The target is a bacterial MerR family transcriptional regulator.

Target sequence: MDKSKEPVYLISVTARLLGVHPRTLRIYEEWGLVTPKRIGNRRFYSEEDLEKLRLITCLTSKVGMSLAGVKLILRLEEELSSQDMGDVFIDILKEILENF

Starting nanobody, numbered sequentially along its chain: QVQLVESGGGSVQAGGSLRLSCAASGVTDSINAMGWFRQAPGKQREFVAAIRSKSGKTYYADSVKGRFTITRDNAKNTMYLQMDSLKPEDTAVYYCNAYARKGYLDFADYWGQGTQVTVSS

Every structure and binding effect described here is computed, and none has been measured.

The first variant makes the mutations Y104->R and L105->G in the binder's CDR3. Y104 lies against target E51, K52 and E77, and L105 against target E51, I90 and K94. Predicted affinity falls sharply, and no reliable complex emerges, perhaps because an aromatic ring and a hydrophobic side chain vanish together. The starting design remains the template, the best design so far.

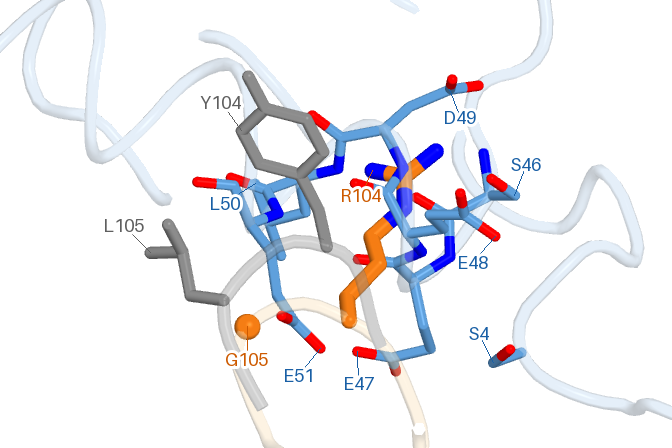
Y104->R and L105->G overlaid on the template pose near target E48 and E51, with old side chains gray, new ones orange and target residues blue. Throughout, dashed lines are the polar contacts of just the one model drawn; some don't hold up in repeat predictions, and the text doesn't count them.

In CDR2, R52->I and K54->N replace residues that hydrogen-bond to target D84; R52 also forms a salt bridge with target D87. By the model, this variant is far less likely to bind. Its placement is uncertain, and removing positive charge beside these aspartates is a plausible cause.

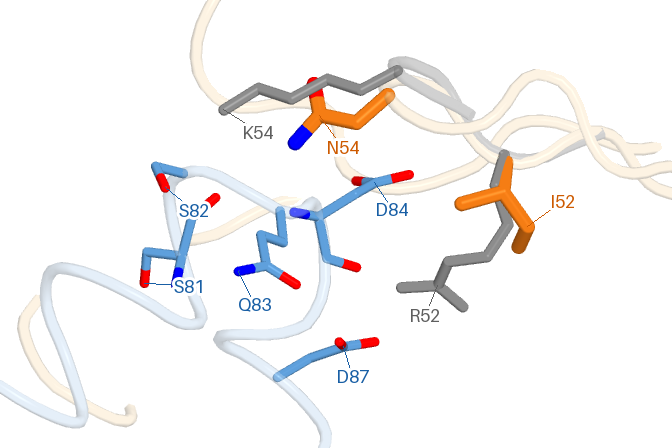
R52->I and K54->N on the template pose, beside target D84 and D87.

Y99->P, Y104->R and F107->M replace aromatic residues in CDR3. Y99 rests on target D87, Y104 beside target E51, and F107 on target G86, D87 and I90. Predicted affinity drops steeply, leaving no dependable pose. Lost ring packing may be responsible, and proline could also distort the loop.

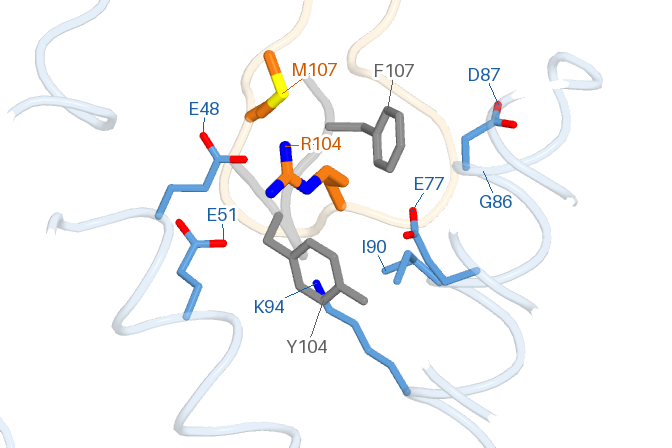
Y104->R and F107->M on the template pose, with target E51, E77, D87 and I90.

The next variant combines N32->L, Y99->A and K102->R. Y99 leans on target D87, while N32 only brushes target D84, G86 and D87, and K102 grazes target S4. The model rates binding much less likely and cannot settle on a complex. Alanine may leave a gap over D87, though its effect is not isolated.

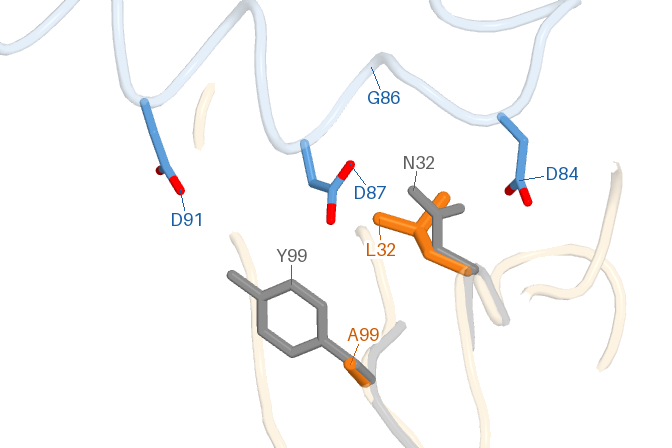
N32->L and Y99->A on the template pose, near target D84, D87 and D91.

N32->H, K54->N and F107->H alter, respectively, a light contact around target D87, packing against target D84, and the ring over target I90. There is a large fall in predicted affinity, with no trustworthy pose. Histidine, smaller and more polar than phenylalanine, may cover I90 poorly.

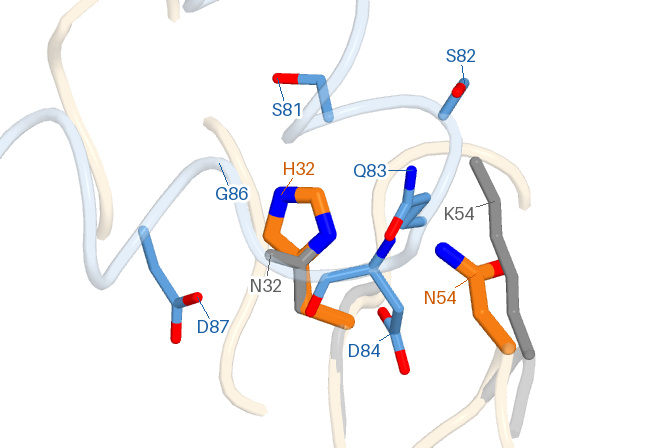
K54->N and N32->H on the template pose, near target D84, G86 and D87.

S53->E, K54->R and S55->D all lie by target D84, which S53 and K54 hydrogen-bond through their backbones and S55 just reaches. Binding becomes far less likely, by the model. No clear placement results; the added carboxylates probably repel this acidic patch.

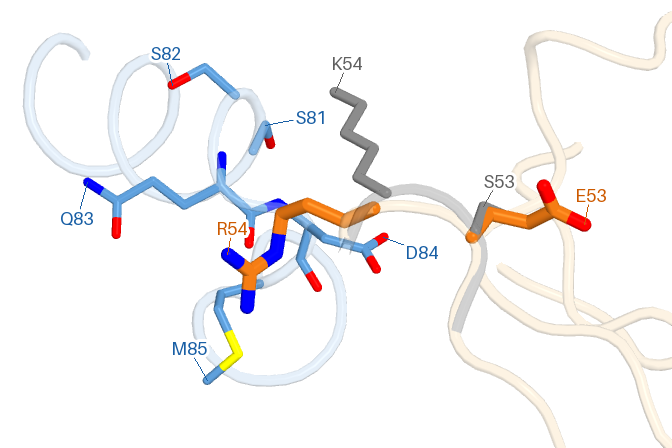
K54->R and S53->E on the template pose, beside target Q83, D84 and M85.

Y99->R removes the ring on target D87, and L105->H replaces the leucine against target E51, I90 and K94. Predicted affinity falls a long way, and the new contacts cannot be assigned. Histidine may be a poor substitute for an aliphatic side chain beside I90.

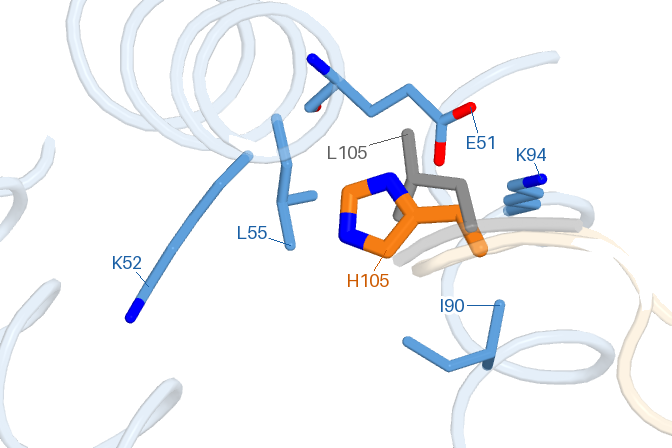
L105->H with target E51, L55, I90 and K94.

S53->T, Y99->R and Y104->W change residues touching target D84, target D87, and target E51, K52 and E77, respectively. By the model, the variant is less likely to bind. T53 keeps the backbone bond, R99 forms salt bridges with target D87 and D91, and W104 additionally reaches target E48, L55 and L74. These richer contacts do not explain the decline, although tryptophan might crowd its site.

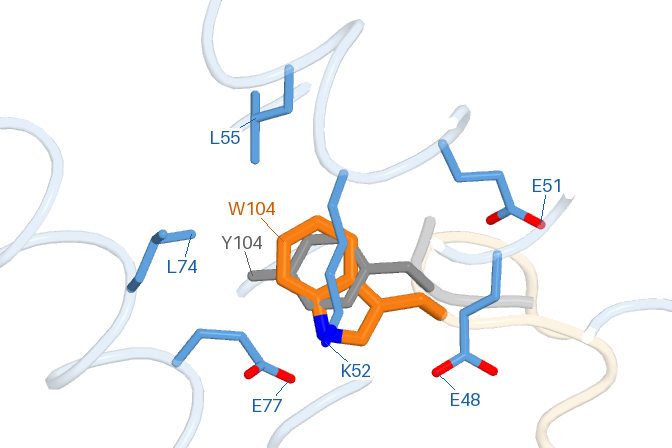
Y104->W among target E48, E51, K52, L55, L74 and E77.

Still on the starting design, N32->K, R52->V and G103->V replace the arginine paired with target D87 and residues that skim the target, N32 around D87 and G103 at E51. Predicted affinity plunges, with no convincing complex. Like isoleucine earlier, valine cannot supply the salt bridge of R52, which may account for the loss.

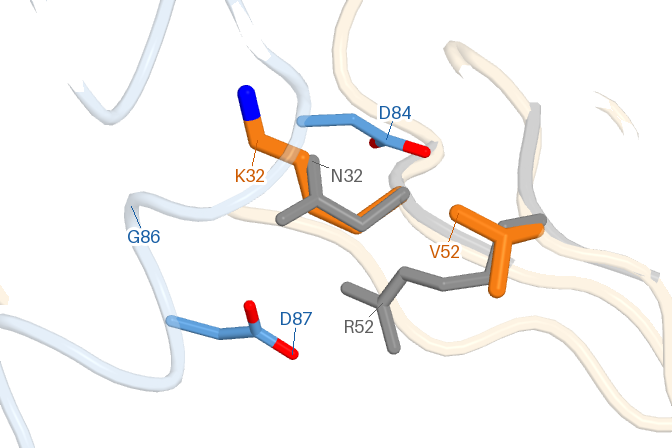
R52->V and N32->K on the template pose, near target D84, G86 and D87.

Y99->K and G103->N replace the tyrosine on target D87 and the glycine that scarcely meets target E51. Predicted affinity rises, and this variant becomes the template. K99 still lies against D87, N103 packs against E51 and hydrogen-bonds to it, and binder R52 gains packing with target D84. A positive charge and an amide donor both suit acidic partners, so either mutation could contribute.

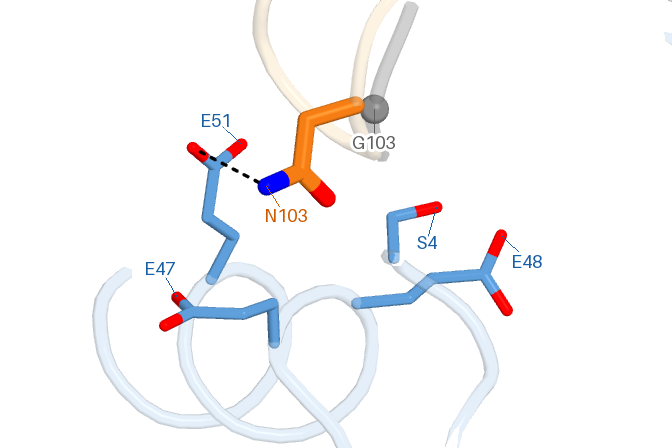
G103->N with target S4, E47, E48 and E51.

The new template receives S55->H, G56->H and N103->R. S55 now makes a backbone hydrogen bond to target D84, G56 has no lasting contact, and N103 bonds to target E51. The model finds the variant far less likely to bind and gives no reliable pose. Bulkier residues may strain the CDR2 turn, and arginine may be too long to replace the asparagine.

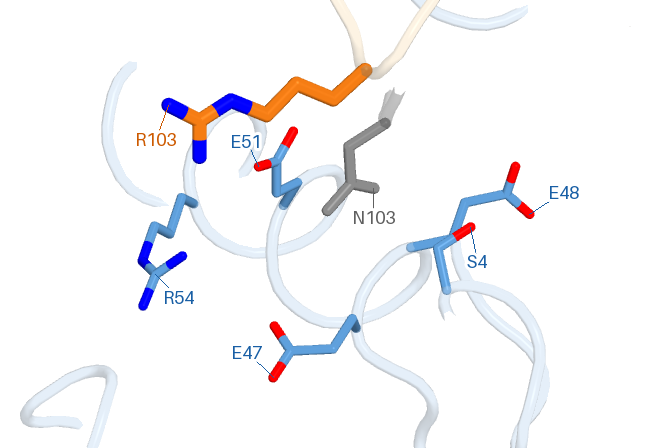
N103->R on the template pose, near target E47, E51 and R54.

N32->I, Y104->K and L105->S alter a slight contact near target D87 and the pair covering target E51, K52, E77 and I90. A steep fall in predicted affinity follows, without a settled complex. As in the first variant, stripping nonpolar surface from binder positions 104 and 105 is a likely cause.

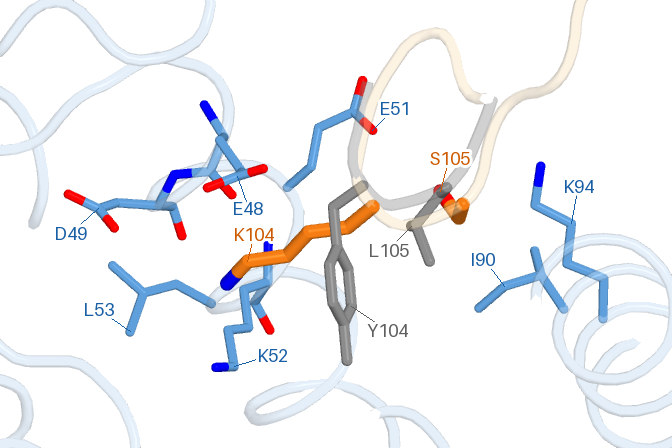
Y104->K and L105->S on the template pose, with target E51, K52, I90 and K94.

K102->V, D106->T and D109->N remove charges from CDR3. K102 grazes target S4, D106 lightly meets target E51 and K94, and D109 has no stable partner. The variant is more likely to bind, by the model, and all three mutations enter the template. T106 now hydrogen-bonds to E51, while V102 and N109 stay peripheral. The new bond may help, as may shedding carboxylates near an acidic surface.

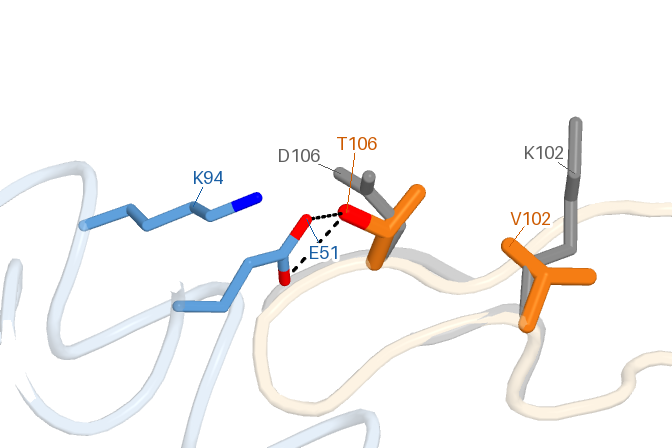
D106->T and K102->V, with target E51 and K94.

Next come A33->I, K99->R and Y104->F. A33 makes no steady contact, K99 by now forms salt bridges with target D87 and D91, and Y104 still lies against target E51, K52 and E77. Predicted affinity goes up, making this the template. R99 keeps the bridges, F104 keeps the tyrosine's contacts, I33 brushes D87, and binder R52 gains packing with target M85. The tyrosine hydroxyl seems dispensable, but no single mutation can be credited with the gain.

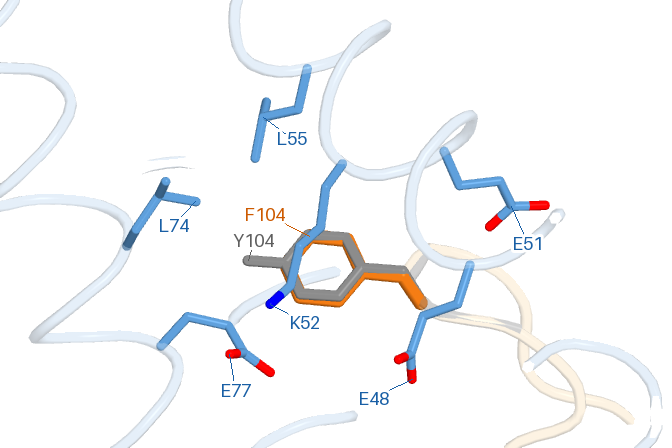
Y104->F among target E51, K52, L55, L74 and E77.

N32->L, N103->L and F104->M change a faint contact with target D84 and D87, the amide bonded to target E51, and the ring on target E51, K52 and E77. By the model, binding is much less likely. L32 packs against D87, but L103 loses the hydrogen bond, and M104 shifts its packing to target E48 and K52. Binder R52 and F107 also lose packing with target M85 and G86, respectively. Together these changes suggest a poorer fit across the interface.

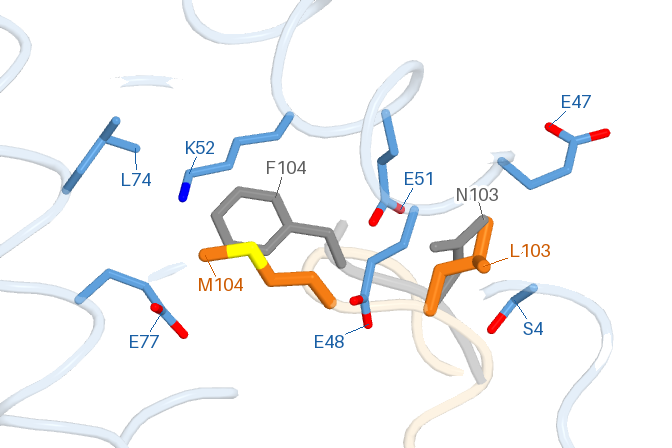
F104->M and N103->L with target E48, E51, K52 and E77.

S53->T and N103->P replace a serine that now only skims target D84 and the asparagine bonded to target E51. Predicted affinity falls heavily, and the pose is unresolved. Proline is the likelier cause, since it cannot donate a hydrogen bond and restricts the backbone.

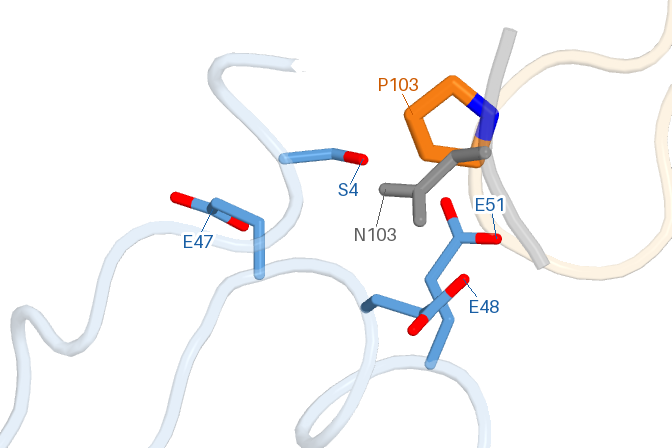
N103->P on the template pose, near target E47, E48 and E51.

R52->Q, N103->Q and T106->D alter the arginine touching target D84, M85 and D87 and residues hydrogen-bonded to target E51. The model makes this variant far less likely to bind, with no dependable complex. Glutamine at 52 cannot form a salt bridge, and aspartate returns negative charge beside E51; both probably hurt.

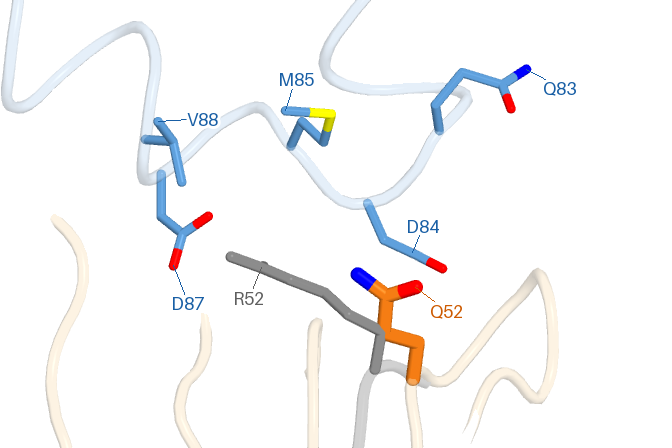
R52->Q with target D84, M85 and D87.

The best design overall carries A33->I, Y99->R, K102->V, G103->N, Y104->F, D106->T and D109->N. Its predicted affinity is far above that of the starting design, though confidence in its modelled interface is only moderate.

Final sequence: QVQLVESGGGSVQAGGSLRLSCAASGVTDSINIMGWFRQAPGKQREFVAAIRSKSGKTYYADSVKGRFTITRDNAKNTMYLQMDSLKPEDTAVYYCNARARVNFLTFANYWGQGTQVTVSS

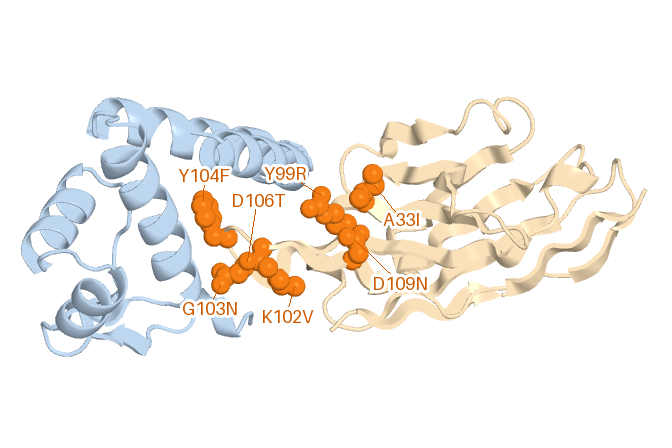
The final complex, with the target pale blue, the binder pale orange and side chains that differ from the start as orange spheres.

The predictions favor a binder that meets this acidic surface with positive charges and hydrogen-bond donors. Binder R52 pairs with target D87, R99 with target D87 and D91, and R101, which was never varied, with target E77. The backbones of binder K54 and S55 hold target D84, while short, neutral, polar side chains at binder positions 103 and 106 engage target E51. Nonpolar packing comes from binder F104 beside target K52 and E77, L105 against target L55 and I90, and F107 over target G86 and I90.

Because the mutations came in groups, the cautions are inferences. The predictions disfavor replacing binder R52, adding acidic residues near target D84 or E51, exchanging binder N103 for a longer or nonpolar residue, and making binder positions 104, 105 or 107 strongly polar. At 104, they favor a ring the size of phenylalanine or tyrosine over tryptophan or methionine.